# A nanobody on the helical face of a YdhG-like protein

The surface covered by this nanobody was mostly helix. Two helical stretches and their adjoining loops presented a hydrophobic patch, bordered by serines and glutamates. The target was a YdhG-like domain-containing protein from Bacteroidota. The structures and every verdict on binding came from computed models of the complex, with nothing measured.

Target sequence: MIRIAEDFITNLPPGEKQLVEALRSIVLSCSPAFVEKLSYGVPYYFLHRRVCFIWPASAGAAGIDEGVLLGFCYGNLLSNEQGLLEIDGRKQVYMITIRELSDIKPELFCEIIHEAILVDEGFRKK

Starting nanobody: DVQLQASGGGSVQAGGSLRLSCVASQNFSPNAIFGWYRQVPGSQRERVALIISTVLFYAGSVEGRFTISRDNAKNSIYLQMNNLKPEDSAVYYCRAQYYPIYWGQGTQVTVSS

The predicted pose of the binder on its target:
Amino acid sequence: MIRIAEDFITNLPPGEKQLVEALRSIVLSCSPAFVEKLSYGVPYYFLHRRVCFIWPASAGAAGIDEGVLLGFCYGNLLSNEQGLLEIDGRKQVYMITIRELSDIKPELFCEIIHEAILVDEGFRKK
Amino acid sequence: DVQLQASGGGSVQAGGSLRLSCVASQNFSPNAIFGWYRQVPGSQRERVALIISTVLFYAGSVEGRFTISRDNAKNSIYLQMNNLKPEDSAVYYCRAQYYPIYWGQGTQVTVSS
Repeated sequence: MIRIAEDFITNLPPGEKQLVEALRSIVLSCSPAFVEKLSYGVPYYFLHRRVCFIWPASAGAAGIDEGVLLGFCYGNLLSNEQGLLEIDGRKQVYMITIRELSDIKPELFCEIIHEAILVDEGFRKK
Repeated sequence: DVQLQASGGGSVQAGGSLRLSCVASQNFSPNAIFGWYRQVPGSQRERVALIISTVLFYAGSVEGRFTISRDNAKNSIYLQMNNLKPEDSAVYYCRAQYYPIYWGQGTQVTVSS
């Protein structure tokens, strides 16, 4: 699992590699329970369900020419009080576009990911 | 149980240098985010510098003067502070994030005019 994601990152263009490495560390730092898997050829992060993903432009089908998306699979259930989630007419999956390191807001991203973890806990069967 | 011990603070004249150290009681995951924050009385802690994987982030007010670094063999994180200014006076805290967030006890830095 981790080795497969490391192979994915190793093969990225240099401009994307740094961004993906930083985003991956931010996501994984928020919970030791995250399971990292490649879905649609890009890293997805699972708890009870899919929580978030990292989608570089080089993987294709991202709707961006350059940079990396940090996507939230149930973005519609997040408050978006930070104003960072791009909706773009989507019903459920909301994203943040990162084109350079200065677009990474580590503290705010962690807040959103922690909210997404709480949303996912609501999917737990009791 | 992880503990962070920050040290290296002190008093220095403006223009001087200090090096802060933060030692962790255990190894952290490579995905842990390490940083230095500072606080003056009556204010919230503010970010000074972070290490995220291989990427370094600095507050604009310290960029070019401060350098964060990591020595994994010693479970240590450092902040080299050069060309210190009176507005850099604060209690400096090291922070590690790998769910949950861990804080050091802090070390006082005082820069006199």

Numbering runs sequentially along each chain, without an antibody scheme. Edits always refer to the binder, and each step was compared with the reference, the best design up to that point.

## CDR2 and the target helices

We began with L50V, in CDR2, where the leucine rested against the target's P106. The edit came out behind in the prediction. Valine made no steady contact, and new packing by binder Y37 and Q97 did not compensate. It was probably too short to reach the proline.

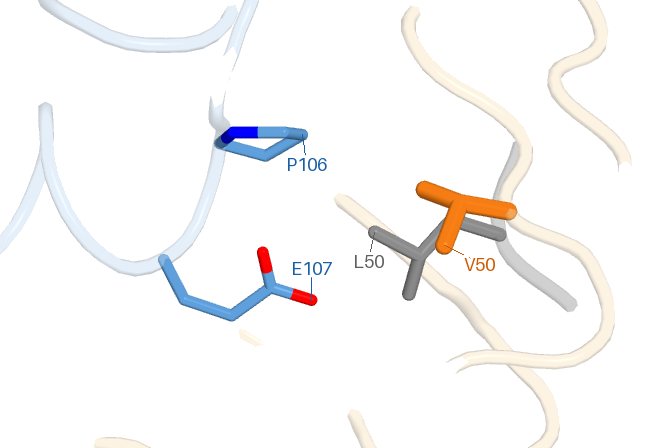
L50V beside target P106 and E107, with the old side chain gray, the new one orange and target residues blue. Dashes in these pictures mark polar contacts in a single prediction; only those that persist from model to model count as bonds in the text.

The next step, S53L, replaced a CDR2 serine lying against target E21. The calculation disfavored it. Leucine touched both E21 and S25 on the target, and binder N31 gained a hydrogen bond to S25, but binder T54 lost its bond to E21. The extra bulk may have displaced that neighbor.

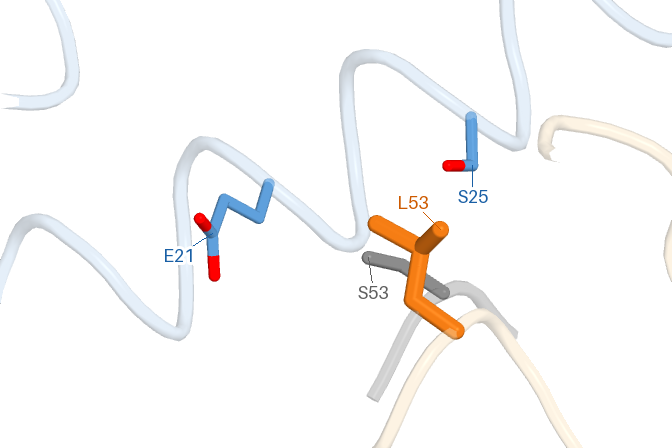
S53L with target E21 and S25.

L50D put a charge in place of the leucine on target P106. This was predicted to weaken binding. Aspartate only grazed the proline, and although new hydrogen bonds formed elsewhere, the framework lost both its links to target E107: a hydrogen bond from Y37 and a salt bridge from R47. A second acid probably sat poorly so near that glutamate.

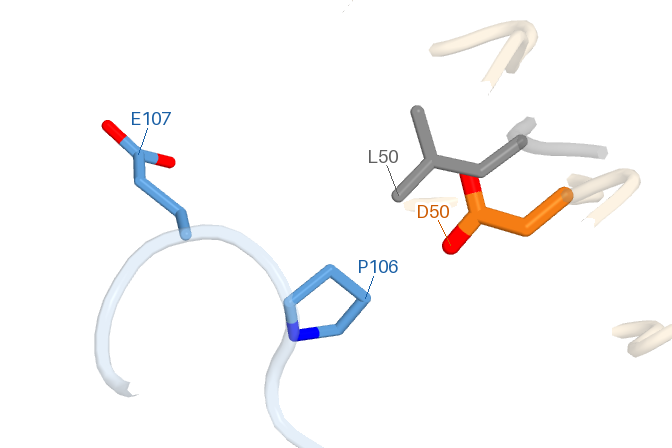
L50D with target P106 and E107.

I33L/L50F changed both the CDR1 isoleucine lying on target I26 and S29 and the leucine on target P106. The pair came out far behind in the prediction. Both new residues kept those partners, and binder L33 added target S25, so the contacts did not explain the loss. Neither edit could be blamed separately.

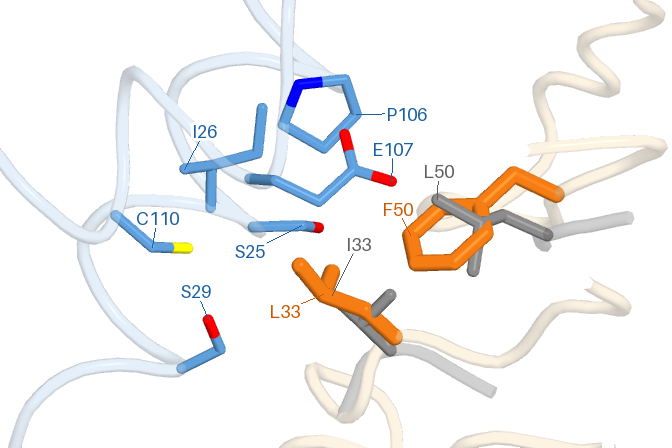
I33L/L50F with target S25, I26, S29, P106, E107 and C110.

## CDR3 and CDR1 at the end of a helix

In CDR3, Y99 made a backbone-to-backbone hydrogen bond with target S29 and laid its ring over target C30, S31 and P32. Editing it to leucine, Y99L, was predicted to be severely damaging. The model could not place the binder with confidence, leaving no contacts to interpret.

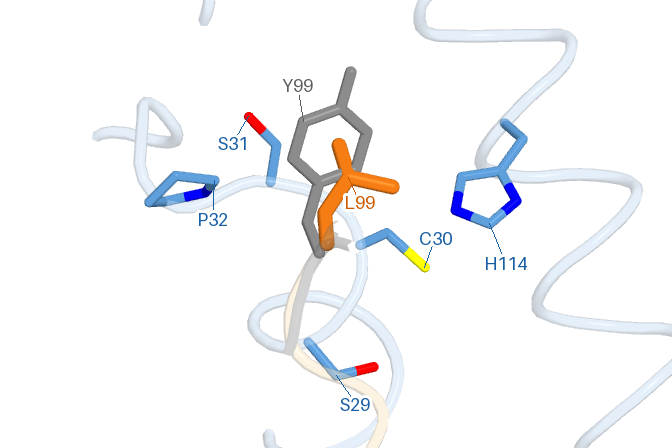
Y99L with target S29, C30, S31, P32 and H114.

Y99G removed that same ring from the target's C30 to P32 stretch and left no side chain. The calculation favored it, and it became the reference. Glycine kept only the backbone bond to target S29. That bond was apparently the useful part, and glycine's flexibility may have let the loop make it more comfortably.

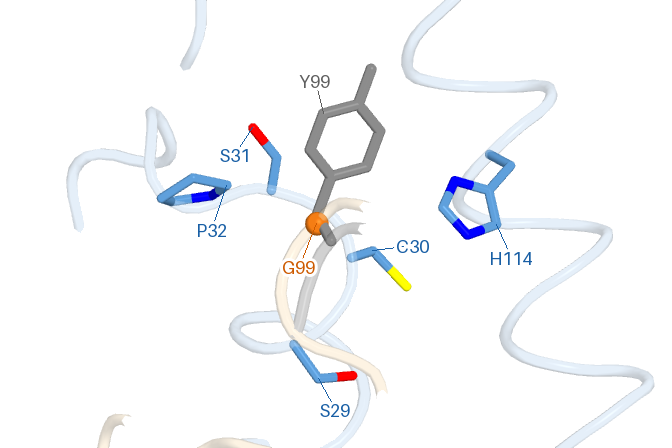
Y99G with target S29, C30, S31, P32 and H114.

Over in CDR1, N31H replaced an asparagine that touched only target L28. The edit was predicted to boost binding and was carried forward. Histidine lay against target R24, S25 and L28 and hydrogen-bonded to S25. A flat ring with polar nitrogens plausibly suited a spot offering both a greasy side chain and a hydroxyl.

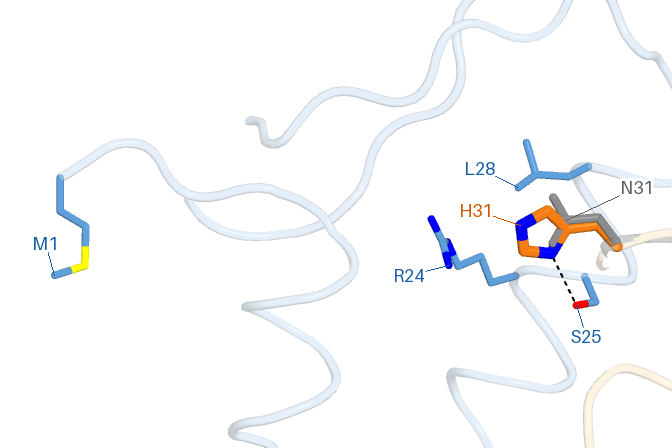
N31H with target M1, R24, S25 and L28.

## The rim along CDR2

In the new reference, binder S53 merely brushed target E21 and S25. The edit S53A was predicted to be tolerated, with no real gain, so the reference stood. Alanine settled against E21, which suggested that the serine hydroxyl was dispensable.

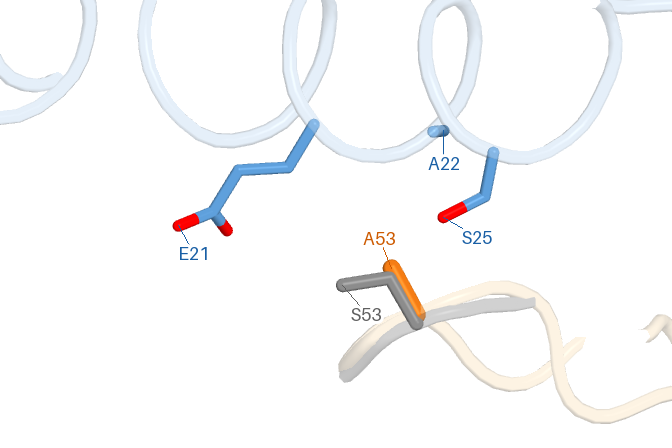
S53A with target E21, A22 and S25.

S53A/T54S paired that edit with a change to the threonine that hydrogen-bonded to target E21. The prediction came out level, and neither edit was kept. Alanine again met E21, and serine preserved the bond, presumably because it offered a hydroxyl too.

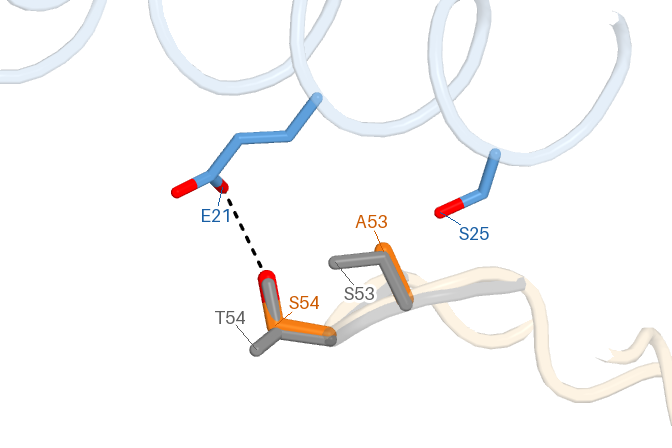
S53A/T54S with target E21 and S25.

Further along CDR2, F57R replaced a phenylalanine resting on target I104 and P106. It was predicted to diminish binding sharply. Arginine hydrogen-bonded to the backbone of target L101 and I104, but the ring's packing vanished, as did the bond from binder Y37 to target E107. Polar contacts seemed a poor exchange for covering hydrophobic surface.

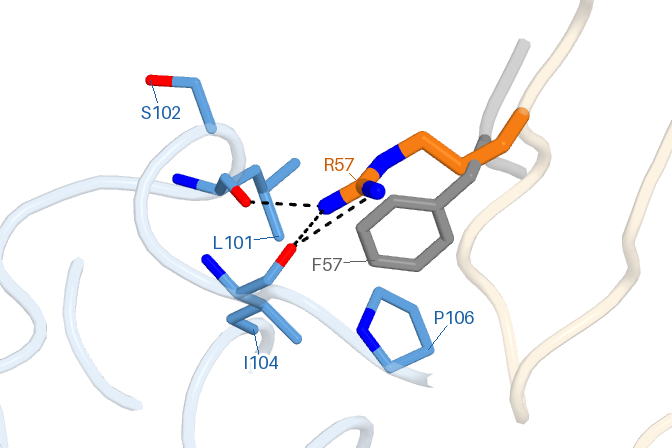
F57R with target L101, S102, I104 and P106.

## Around the target's S29 and E21

I33Q/Y98M altered the isoleucine on target I26 and S29, together with the CDR3 tyrosine on target S29 and P32. The calculation disfavored the combination. Glutamine hydrogen-bonded to S29, while binder Q97 lost its own bond there and methionine scarcely reached the target. Lost packing was a likely cost, though the edits could not be separated.

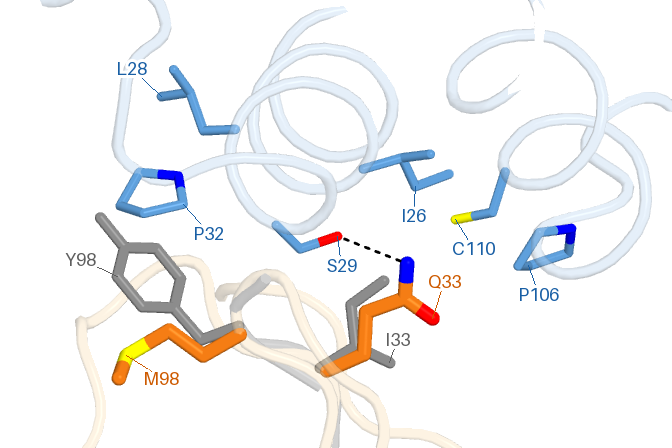
I33Q/Y98M with target I26, L28, S29, P32, P106 and C110.

S29H/Q97N changed the binder's own S29, a CDR1 residue with no steady contact, and the CDR3 glutamine bonded to the target's S29. This design came out behind in the prediction. Histidine found no partner either, and asparagine made only glancing contact. The shorter amide may have fallen out of bonding range, but it was never tested alone.

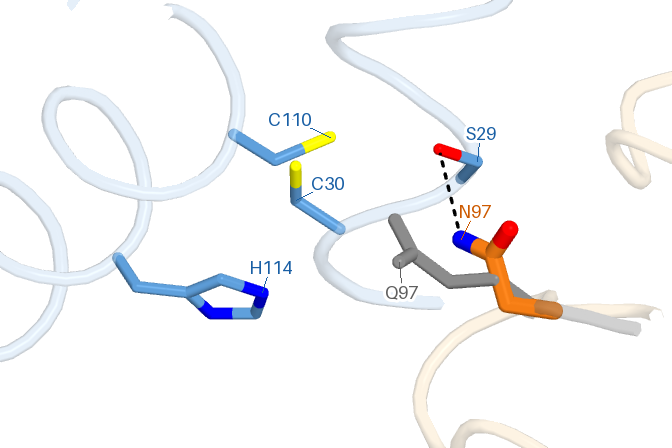
Q97N with target S29, C30, C110 and H114.

We then came to T54S by itself, at the threonine bonded to target E21. The calculation was indifferent, and threonine stayed. This time serine hardly touched E21, hinting that the bond was a modest contributor.

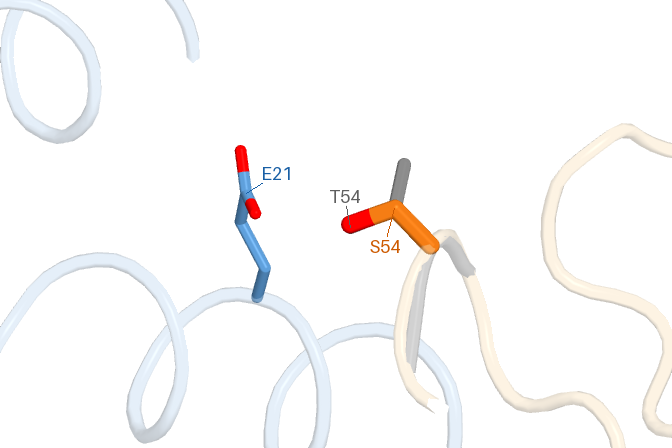
T54S with target E21.

I52Q/T54S combined that edit with one at the CDR2 isoleucine nestled among target A22, I26 and P106. The pair was predicted to weaken binding greatly, and no reliable binding arrangement emerged. Since T54S alone had been neutral, the likely cause was the polar glutamine in the middle of the hydrophobic patch.

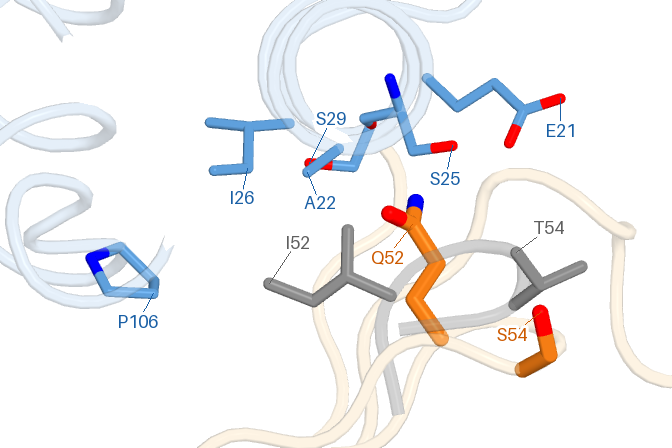
I52Q/T54S with target E21, A22, S25, I26, S29 and P106.

G99R gave a side chain to the glycine whose backbone bonded to target S29. It was strongly disfavored by the calculation. Arginine kept the bond and covered target C30, S31 and P32, much as tyrosine had. The contacts alone did not explain this, but the series suggested that bulk here cost more than it returned.

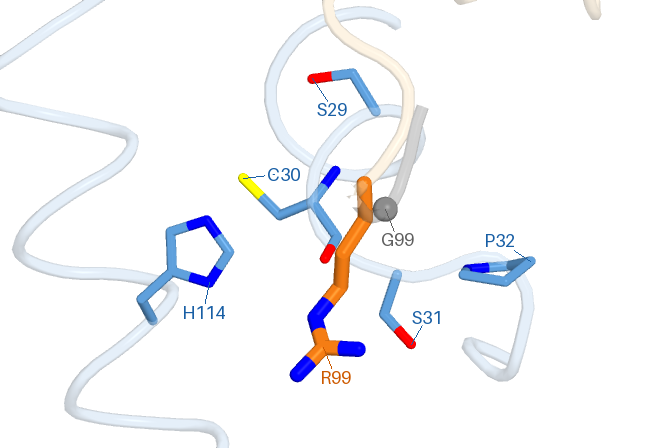
G99R with target S29, C30, S31, P32 and H114.

## The binder's central sheet and CDR3

F34L/S53A changed a CDR1 phenylalanine with no steady target contact and the serine that brushed target E21 and S25. The pair was predicted to be advantageous and became the reference. Alanine lay against E21, while leucine still had no steady contact. Because S53A alone had been neutral, the gain probably came from F34L or the combination, perhaps through the nanobody's internal packing.

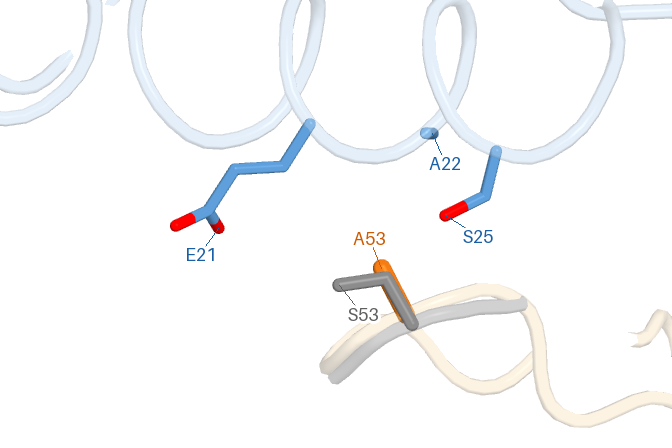
S53A with target E21, A22 and S25.

L50G/Y98W replaced the leucine on target P106 and the tyrosine on target S29 and P32. The design fell far behind in the prediction. Glycine lost the proline, and tryptophan only skimmed S29. Either loss of packing could have been responsible.

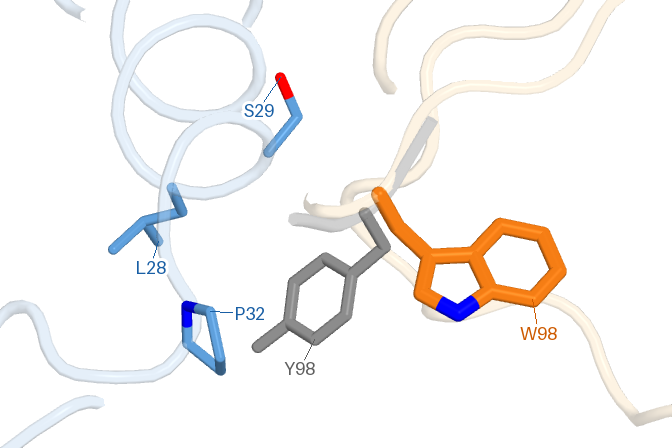
Y98W with target L28, S29 and P32.

With L50P, the leucine on target P106 became a proline itself. The edit was predicted to be very damaging. The new residue just grazed target E107, binder A53 and T54 lost their contacts with target E21, and binder H31 stopped packing against target S25. Proline may have distorted the strand supporting CDR2.

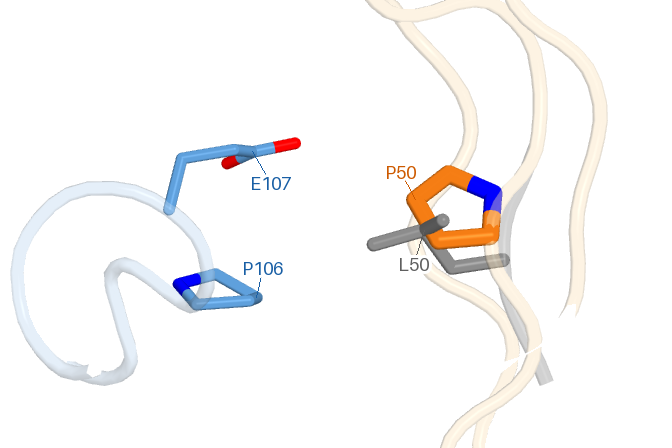
L50P with target P106 and E107.

Q97T/G99I changed both CDR3 residues that hydrogen-bonded to target S29. It was predicted to diminish binding heavily. Isoleucine spread over the target from S29 to P32, but both bonds disappeared, and binder H31 lost its hold on target S25. Added packing apparently could not replace those bonds, though neither edit was isolated.

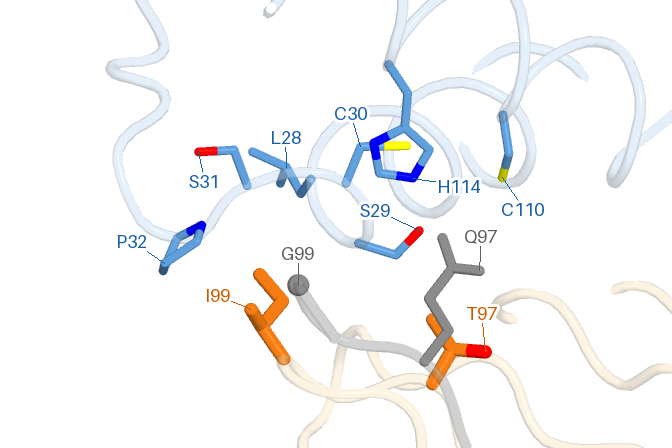
Q97T/G99I with target L28, S29, C30, S31, P32, C110 and H114.

## What this surface wants

The best design carried N31H/F34L/S53A/Y99G. It came out far ahead of the start in the prediction, with a confidently modelled interface.

Final nanobody: DVQLQASGGGSVQAGGSLRLSCVASQNFSPHAILGWYRQVPGSQRERVALIIATVLFYAGSVEGRFTISRDNAKNSIYLQMNNLKPEDSAVYYCRAQYGPIYWGQGTQVTVSS

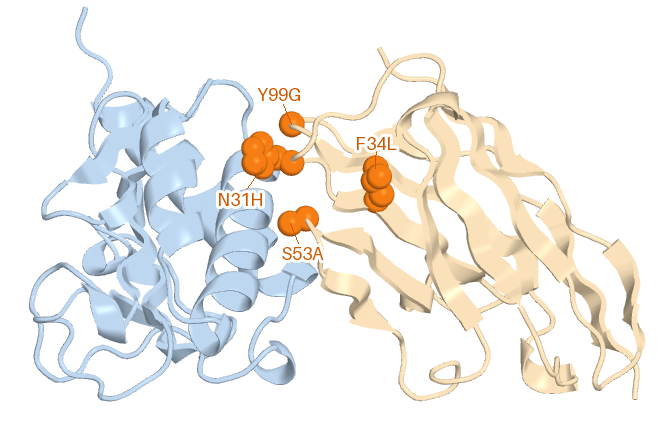
The final complex, with the target pale blue, the binder pale orange and side chains that differ from the start as orange spheres.

The predictions favored a hydrophobic center, with binder I33, L50, I52 and F57 covering target A22, I26, I104 and P106. No replacement for leucine at position 50 matched it. Around that center they favored well-placed polar groups: binder H31 at target S25, and binder Q97 and the G99 backbone at target S29, with Y98 packed alongside. The binder's Y37 and R47 held target E107 and its V55 met target Q18 and L101, though none of these three was edited.

At the binder's rim, the calculation accepted serine or alanine at 53 and threonine or serine at 54, and it favored leucine at 34 when paired with alanine at 53. It argued against polar or charged side chains on the hydrophobic patch, proline at 50, and bulk at 53 or 99, even where that bulk touched more of the target.